# Substitutions in a minibinder against a cyclodeaminase/cyclohydrolase domain

The target is a cyclodeaminase/cyclohydrolase domain-containing protein, and the sequence used may represent just one domain of it.

Target sequence: MKVFDQSIRQFIEAACSAAPTPGGGSVAAVSAALGASMGAMVANLSTTGKHFEKNAAQMNTIIEQIKASLDAFEQMAKQDMESFSLFMDALKMPKDSDEKRAQRSECLQQAAIQAANVPLRLMAQSRDVMALLEEAAQIYNKNVISDLGVAVITLDAAIQSAWLTVKINLSSIKNETTKSSYEKQGMHLLNDAQKIKQSVMDIVMDKIG

The site centres on a helical, nonpolar patch of target Phe84, Phe87, Met88 and Leu91, bordered by Lys92, Lys95 and Arg104. It also takes in the target's Ala18–Pro20 loop and a helical stretch bearing Ser171, Ser172 and Lys179. The binder is a 76-residue miniprotein that meets this surface with two helices.

Starting binder sequence: MSRRRRRRARRIIEAAKTLLGYLFRMLLALFHELDHTSPGDEELRADLEEMIETVEDLMVIAQDIIDAYEELLAAD

Structure prediction before any mutation:
């Protein structure tokens, strides 16, 4: 079953529980999807009417790219939950010889890497949606400009939330080169997202008046 | 299986999932402690590694309980 086929109530109730999934990474992915959907709404309302028809092709491209991103966010929510199953599968592997312990240890490391990699990719995808929205920030329909603000605020919050998931999983990764790379990528994405959010919010607040 | 037995099975699954969630959070905290412990602190590192192994074993047990009772409910 696809993650987004469940009701919002079902997802929220599961997230409230003490169960290991859905957790912060899955919540961040759903948050990113909600933020992106607001961006798509703003673009969609900027394609109709006599004042926006010349931008329709650009807006339709933005909408198509955001719809692809919604699919990616759904998959990342699923992959975040699957990361726990991968870890449990590795824990159950035999450890009654040196060879079996080595195989188990390698699989545990692969699971730890995925547990950090999925939220890192979520950060990147969310930043890409924010950048896409920023490219047209001056030409969106002024009557829905506050929803552009909601989109970038929500996407940035998803990025910050996903970073927490990356950070808590970094300690499980033994490879120092991988840990350092993920930390650097995540810090870069946080900084980019903050700059994009500020740029868009300056426009949003100016147009609200 | 009776309605009462199904209710008990679901309660056991819920309790085991709750335990698993706490064990996983504890495991992440232990990994954090180990990652922030000097390589020269050999006794502390060994203690942390022993605690990690114990928590990992408990997580497998909790998951096995979940799997067994979910299989029981699915067969009904």
């Amino acid at each position: 079953m696809k993650v987004f086929d469940q009701s919002i109530r079902q997802f929220i109730e599961a997230a409230c529980s003490a169960a290991p999934t859905p957790g912060g990474g899955s919540v961040a992915a759903v948050s990113a999807a909600l933020g992106a959907s607001m961006g798509a709404m703003v673009a969609n309302l900027s394609t109709t009417g006599k004042h926006f028809e010349k931008n329709a092709a650009q807006m339709n491209t933005i909408i198509e790219q955001i719809k692809a991103s919604l699919d990616a966010f759904e998959q990342m929510a699923k992959q975040d939950m699957e990361s726990f199953s991968l870890f449990m599968d590795a824990l159950k592997m035999p450890k009654d010889s040196d060879e079996k312990r080595a195989q188990r240890s390698e699989c545990l490391q692969q699971a730890a890497i995925q547990a950090a990699n999925v939220p890192l990719r979520l950060m990147a995808q969310s930043r890409d949606v924010m950048a896409l929205l920023e490219e047209a920030a001056q030409i969106y329909n002024k009557n829905v400009i506050s929803d552009l603000g909601v989109a970038v605020i929500t996407l940035d919050a998803a990025i910050q939330s996903a970073w927490l998931t990356v950070k808590i999983n970094l300690s499980s990764i033994k490879n120092e080169t991988t840990k350092s790379s993920y930390e650097k990528q995540g810090m870069h994405l946080l900084n980019d997202a903050q700059k994009i959010k500020q740029s868009v919010m300056d426009i949003v607040m100016d147009k609200i008046g | 299986m009776s309605r009462r037995r199904r209710r008990r099975a679901r309660r056991i699954i819920e309790a085991a999932k709750t335990l698993l969630g706490y064990l996983f959070r504890m495991l992440l905290a232990l990994f954090h402690e180990l990652d922030h412990t000097s390589p020269g602190d050999e006794e502390l590192r060994a203690d942390l590694e022993e605690m990690i192994e114990t928590v990992e074993d408990l997580m497998v047990i909790a998951q096995d309980i979940i799997d067994a009772y979910e299989e029981l409910l699915a067969a009904d």

All structures and effects described here come from computational prediction, not from measurement. Each candidate carries several substitutions in the binder and is compared with the parent sequence, meaning the best design up to that point.

## p.Ser38Pro + p.Glu56Arg + p.Ile61Pro

The interaction between the target and this variant is predicted to suffer. On binder helix 2, Glu56 forms a salt bridge with target Arg104. Arg56 still packs against target Leu91 but brings two positive charges together, a likely penalty even though binder Glu53 now pairs with that arginine. Neither proline, one in a loop and one in helix 2, contacts the target consistently.

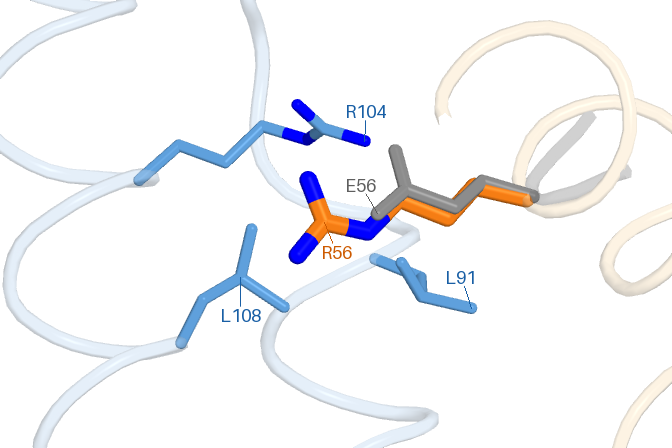
p.Glu56Arg beside target Leu91, Arg104 and Leu108, with the old side chain gray, the new one orange and target residues blue. In every panel, a dashed line is a polar contact in that particular model; the text follows the consensus of the predictions, so the two can differ.

## p.Ala16Asn + p.Tyr22His + p.Phe31Val + p.Asp64Asn

There is reason to expect that these substitutions make binding stronger. On binder helix 1, Val31 rests against target Ser171 and Ser172 as the bulkier phenylalanine does, and Arg25 gains a hydrogen bond to the backbone of target Ala19. Binder Asn16 makes no lasting contact, His22 grazes target Ala18, and Asn64 gives up a salt bridge with target Lys92.

Helix 1 may sit better against the target loop, but no single substitution can be credited. This candidate becomes the parent sequence.

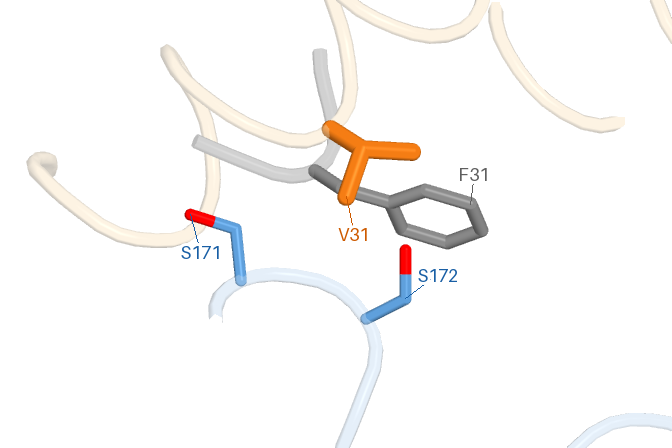
p.Phe31Val beside target Ser171 and Ser172.

## p.Leu20Lys + p.Phe24Thr + p.Arg25Met + p.Asp35Met

According to the structural model, this combination greatly decreases binding, and the binder cannot be placed reliably. In the parent, Leu20 and Phe24 cover target Pro20, Phe84 and Phe87, Arg25 bonds to the target loop's backbone, and Asp35 engages target Ser171 and Lys179. Putting polar side chains at the nonpolar contacts, and the reverse, plausibly undermines helix 1 along its length.

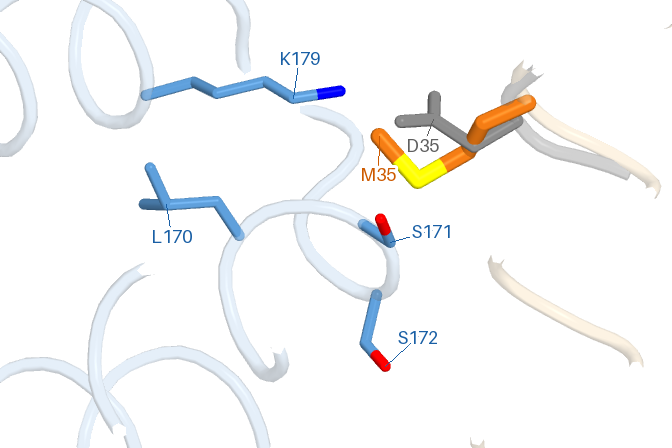
p.Asp35Met overlaid on the parent's pose, near target Leu170, Ser171, Ser172 and Lys179.

## p.Leu20Ala + p.Arg25Glu + p.Glu53Tyr

Predicted binding drops steeply with this set. Binder Ala20 no longer reaches target Pro20 and Phe84. Binder Glu25 cannot donate the hydrogen bonds that arginine offers to the backbone of target Ala18 and Ala19, and Tyr53 forfeits salt bridges with target Lys95 and Arg101. Any of these losses could contribute.

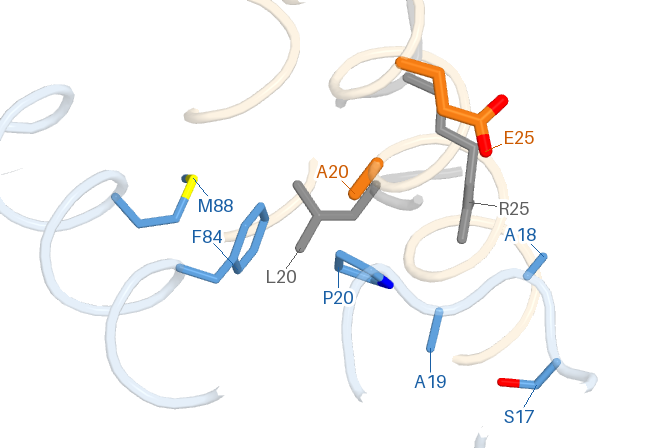
p.Arg25Glu and p.Leu20Ala near target Ser17 to Pro20, Phe84 and Met88.

## p.Phe24Met + p.Asp35Asn + p.Glu53Trp + p.Asn64Trp

These substitutions may render the binder far less potent than the parent sequence, by the model's estimate. Binder Met24 still meets both target phenylalanines, and Trp64 only skims target Lys92. Binder Asn35 bonds to the backbone of target Ser171 but loses the salt bridge with Lys179, while Trp53 lies against target Lys95 and Arg101 without pairing with them. Binder Val31 also leaves the target serines. Mere contact appears to be a poor substitute for complementary charge.

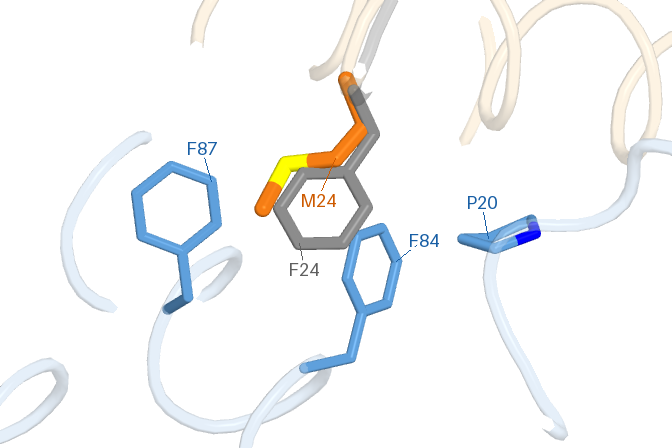
p.Phe24Met beside target Pro20, Phe84 and Phe87.

## p.Leu27Phe + p.Asp35Ser + p.Glu53Asp + p.Asp57Val

The computed verdict on this candidate is reduced binding. Binder Phe27 keeps the leucine's contact with target Phe87, but Ser35 loses the hydrogen bond to target Ser171 and the salt bridge with Lys179. Neither Asp53 nor Val57 of the binder holds target Lys95. Because Asp53 retains its charge, the longer reach of glutamate seems to matter there.

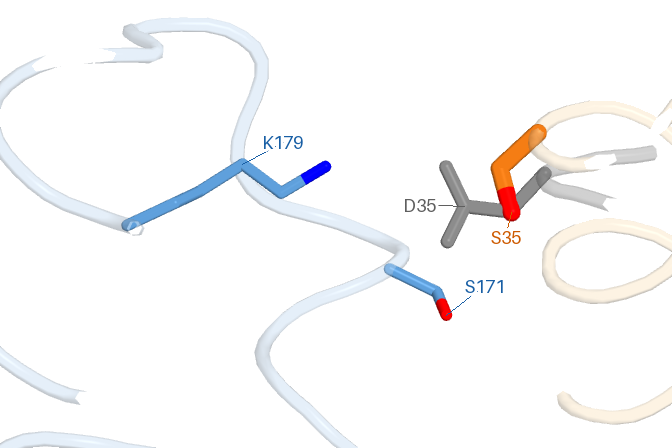
p.Asp35Ser beside target Ser171 and Lys179.

## p.Phe24Tyr + p.Arg25Leu + p.Glu53Ser

The modelled interaction between the target and this variant suffers. Binder Tyr24 preserves the aromatic packing with target Phe84 and Phe87. The likelier costs are binder Leu25, whose side chain cannot bond to the target loop, and Ser53, which is uncharged and scarcely reaches target Lys95.

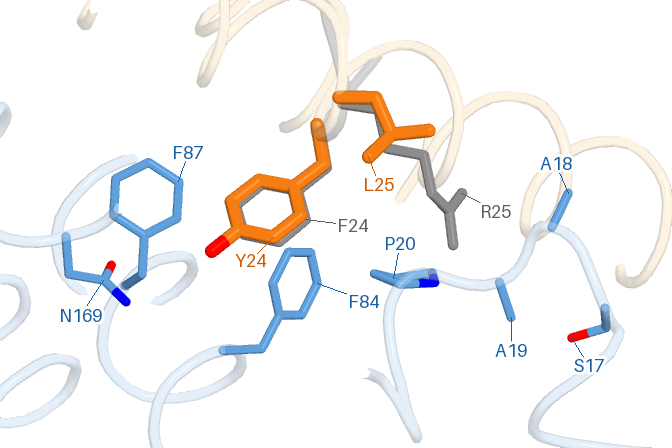
p.Phe24Tyr and p.Arg25Leu near target Ser17 to Pro20, Phe84, Phe87 and Asn169.

## p.Phe24Leu + p.His32Asn + p.His36Phe + p.Met59Leu

There is reason to expect that this set makes binding much weaker. Binder Leu24 still touches target Phe84 and Phe87, and the two replaced histidines only brush target Ser171 in the parent. Binder Leu59 keeps target Leu91 and picks up Phe87 but loses Phe84 and Met88, while Arg25 loses its bonds to the target loop. Even conservative swaps in the nonpolar core may shift how the helices sit.

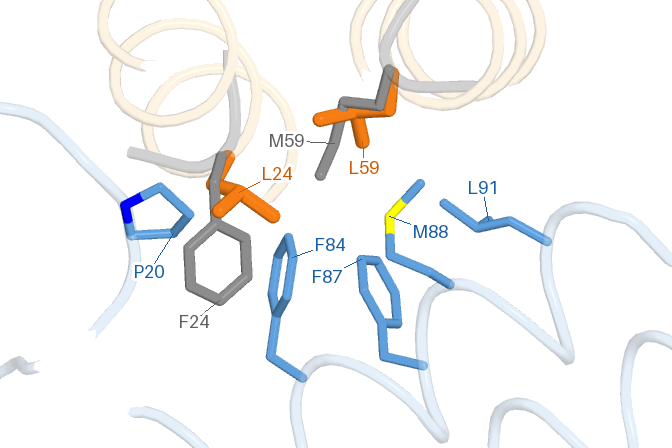
p.Met59Leu and p.Phe24Leu near target Pro20, Phe84, Phe87, Met88 and Leu91.

## p.His22Met + p.Phe24Ile + p.Glu53Met

According to the structural model, these substitutions decrease binding. None of the new side chains stays in contact with the target. Binder Ile24, shorter and branched near the backbone, misses both target phenylalanines, and Met53 cannot form salt bridges. Binder Arg25 also lets go of the target loop, suggesting that its bonds depend on the packing next door.

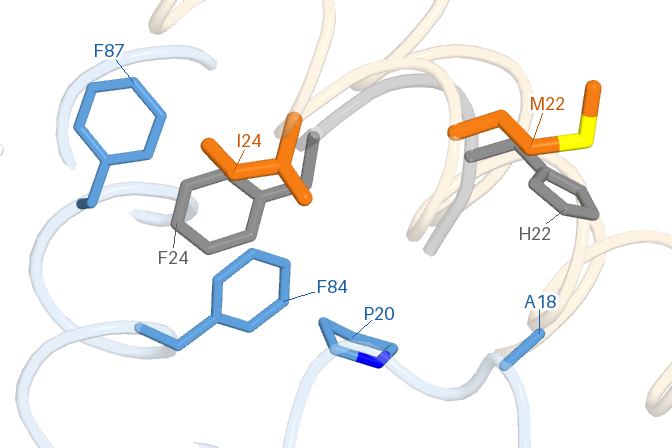
p.Phe24Ile and p.His22Met near target Ala18, Pro20, Phe84 and Phe87.

## p.Thr18Ala + p.Leu19Glu + p.Gln63Gly

With these three substitutions, predicted binding goes up. Binder Ala18 only grazes the target loop where threonine packs against it, and Glu19, like the leucine, makes no regular contact. Binder Gly63 gives up most of glutamine's contact with target Met88 and Lys92, and Glu53 loses its salt bridge with target Arg101.

The contacts do not explain the gain, although smaller side chains might let the helices settle more easily. This candidate becomes the parent sequence.

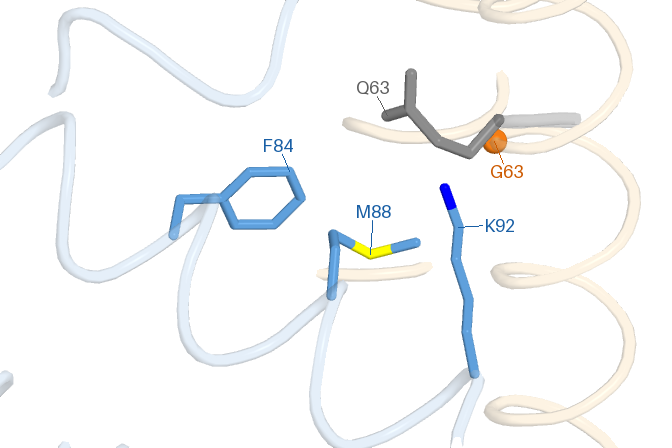
p.Gln63Gly near target Phe84, Met88 and Lys92.

## p.Lys17Leu + p.Arg25Ile + p.Leu27Ile + p.Glu56Tyr

This combination is predicted to leave the binder far less potent than the parent sequence, with no dependable bound arrangement. In the parent, Lys17 brushes the target loop and Leu27 lies against target Phe87. The more obvious losses are binder Arg25's hydrogen bonds to that loop and Glu56's salt bridge with target Arg104, which isoleucine and tyrosine cannot reproduce.

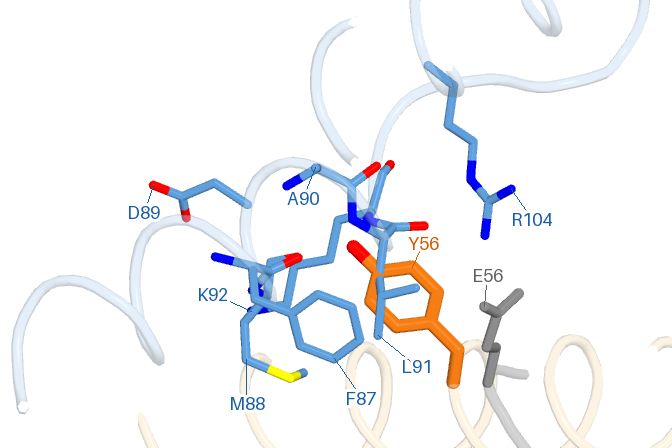
p.Glu56Tyr overlaid on the parent's pose, near target Phe87 to Lys92 and Arg104.

## p.Phe24Ser + p.Leu27Phe + p.Glu53Met + p.Val60Tyr

The modelled verdict on this set is sharply reduced binding. Binder Phe27 retains target Phe87, but little Ser24 hardly reaches the aromatic patch and Met53 drops the salt bridge with target Lys95. Binder Tyr60 keeps only Lys92 of valine's two target partners, and Met59 also loses target Leu91. Nonpolar packing thus thins on both helices, which probably contributes.

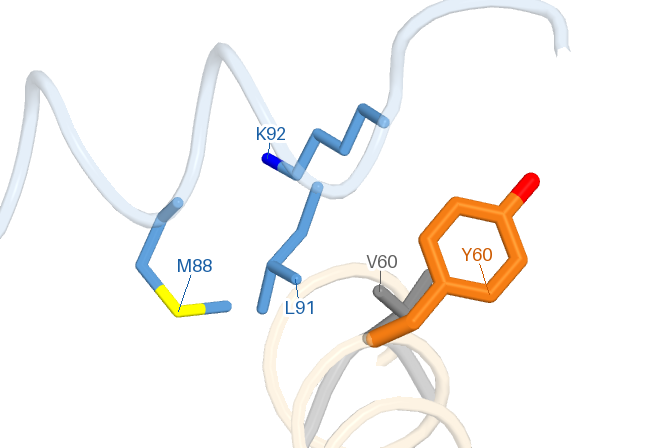
p.Val60Tyr beside target Met88, Leu91 and Lys92.

## p.Arg11Lys + p.Glu14Arg + p.Ile61Pro

The predicted interaction between the target and this variant is essentially unaffected. None of these binder positions has a consistent target contact before or after. Proline usually disrupts a helix, so its tolerance at position 61 hints that p.Glu56Arg is the costlier change in the first candidate, although the parent sequences differ. The substitutions are not carried forward.

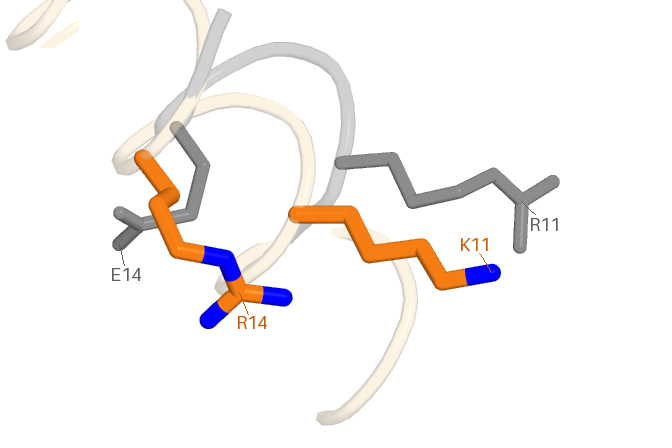
p.Arg11Lys and p.Glu14Arg, with no target residue close enough to be drawn.

## p.Arg5Glu + p.Arg8Glu + p.Met51Gln + p.Gly63Phe

There is reason to expect that these substitutions make binding neither stronger nor weaker. Binder positions 5, 8 and 51 stay out of contact. Binder Phe63 packs against target Met88 and Lys92, and Glu53 regains target Arg101, without evident benefit. Position 63 therefore seems to have room for a large side chain but no need of one. The parent sequence stays.

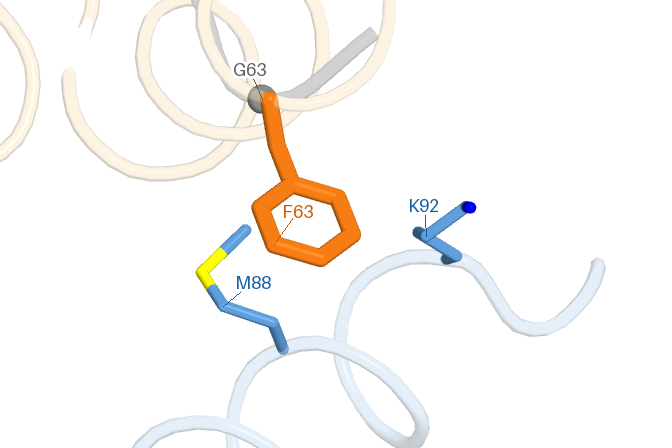
p.Gly63Phe beside target Met88 and Lys92.

## p.Lys17Gln + p.Val31Arg + p.His32Ala + p.Asp35Ser

According to the structural model, this set decreases binding. Binder Gln17 and Ala32 keep the glancing contacts of their predecessors. Binder Arg31 trades valine's packing on the target serines for contact with target Phe87 and a hydrogen bond to Ser172. That apparently fails to offset binder Ser35, which again loses aspartate's bonds to target Ser171 and Lys179.

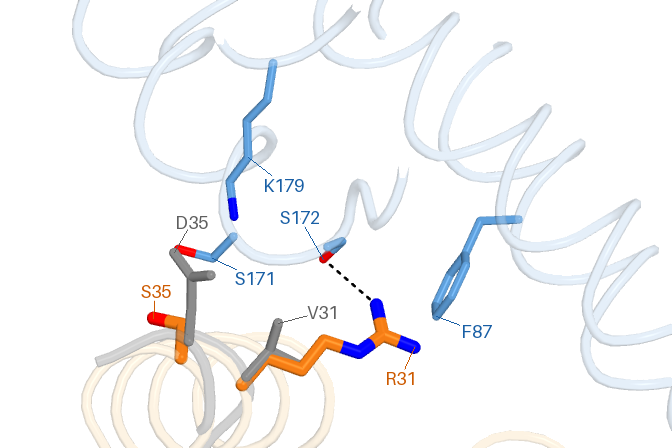
p.Val31Arg and p.Asp35Ser near target Phe87, Ser171, Ser172 and Lys179.

## p.Lys17Trp + p.Phe24Val + p.Asp35Leu + p.Glu56Leu

Computed binding falls a long way with this combination, and the binder's position is uncertain. Binder Trp17 adds bulk where lysine skims the target loop, and Val24 removes the ring that meets target Phe84 and Phe87. The leucines replace the acidic partners of target Lys179 and Arg104. Several anchors probably fail together.

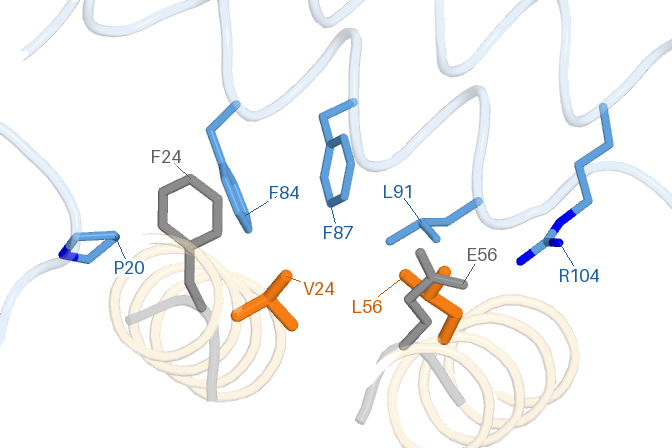
p.Glu56Leu and p.Phe24Val near target Pro20, Phe84, Phe87, Leu91 and Arg104.

## p.Lys17Leu + p.Ala18Tyr + p.Val60Tyr + p.Asp67Asn

In the prediction, these substitutions render the binder much less potent than the parent sequence. Binder Tyr18 adds packing against target Ser17, Ala18 and Ala19, while Leu17 remains marginal. On binder helix 2, however, Tyr60 again loses target Leu91, Met59 loses target Met88, and Asn67 gives up the salt bridge with target Lys92. Added bulk at the loop does not appear to compensate.

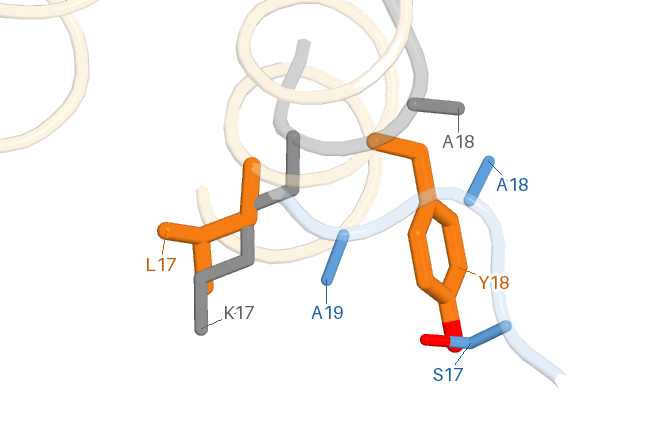
p.Ala18Tyr and p.Lys17Leu beside target Ser17, Ala18 and Ala19.

## p.Lys17Ala + p.Phe24Asn + p.Met59Val

The computed verdict on this candidate is greatly reduced binding. Binder Ala17 keeps the light contact with the target loop. Binder Asn24 loses target Phe87, and Val59 reaches target Met88 and Leu91 but neither phenylalanine. With both side chains shortened, the target's aromatic pair is probably poorly covered.

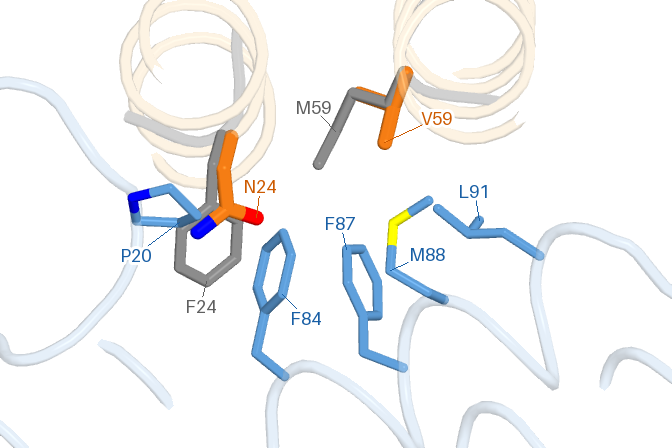
p.Met59Val and p.Phe24Asn near target Pro20, Phe84, Phe87, Met88 and Leu91.

## The resulting design and what the target favors

The best design combines p.Ala16Asn + p.Tyr22His + p.Phe31Val + p.Asp64Asn with p.Thr18Ala + p.Leu19Glu + p.Gln63Gly. Its interface is modelled with confidence, and it is predicted to bind better than the starting design.

Final binder sequence: MSRRRRRRARRIIEANKAELGHLFRMLLALVHELDHTSPGDEELRADLEEMIETVEDLMVIAGNIIDAYEELLAAD

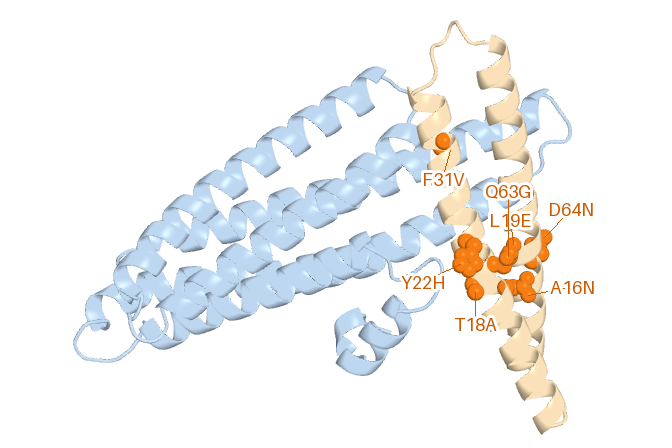
The final complex, with the target pale blue, the binder pale orange and side chains that differ from the start as orange spheres.

No substitution is tested alone, so these preferences are inferred across candidates. The predictions favor a nonpolar core of binder Leu20, Phe24, Leu27, Met59 and Val60 over target Pro20, Phe84, Phe87, Met88 and Leu91. Position 24 appears to want phenylalanine, position 59 a long, flexible side chain, and position 60 a compact one.

Around that core, they favor binder Arg25 donating hydrogen bonds to the target loop's backbone, and Val31 resting against the target serines. Acidic binder residues should meet the target's positive rim: Asp35 for Lys179, Glu53 and Asp57 for Lys95, Glu56 for Arg104, and Asp67 for Lys92. Binder positions 5, 8, 11, 14, 51 and 63 look permissive.

The changes to avoid, as modelled, are shrinking the core side chains or making them polar, putting tyrosine at position 60, replacing Arg25, and neutralizing or reversing those acidic contacts.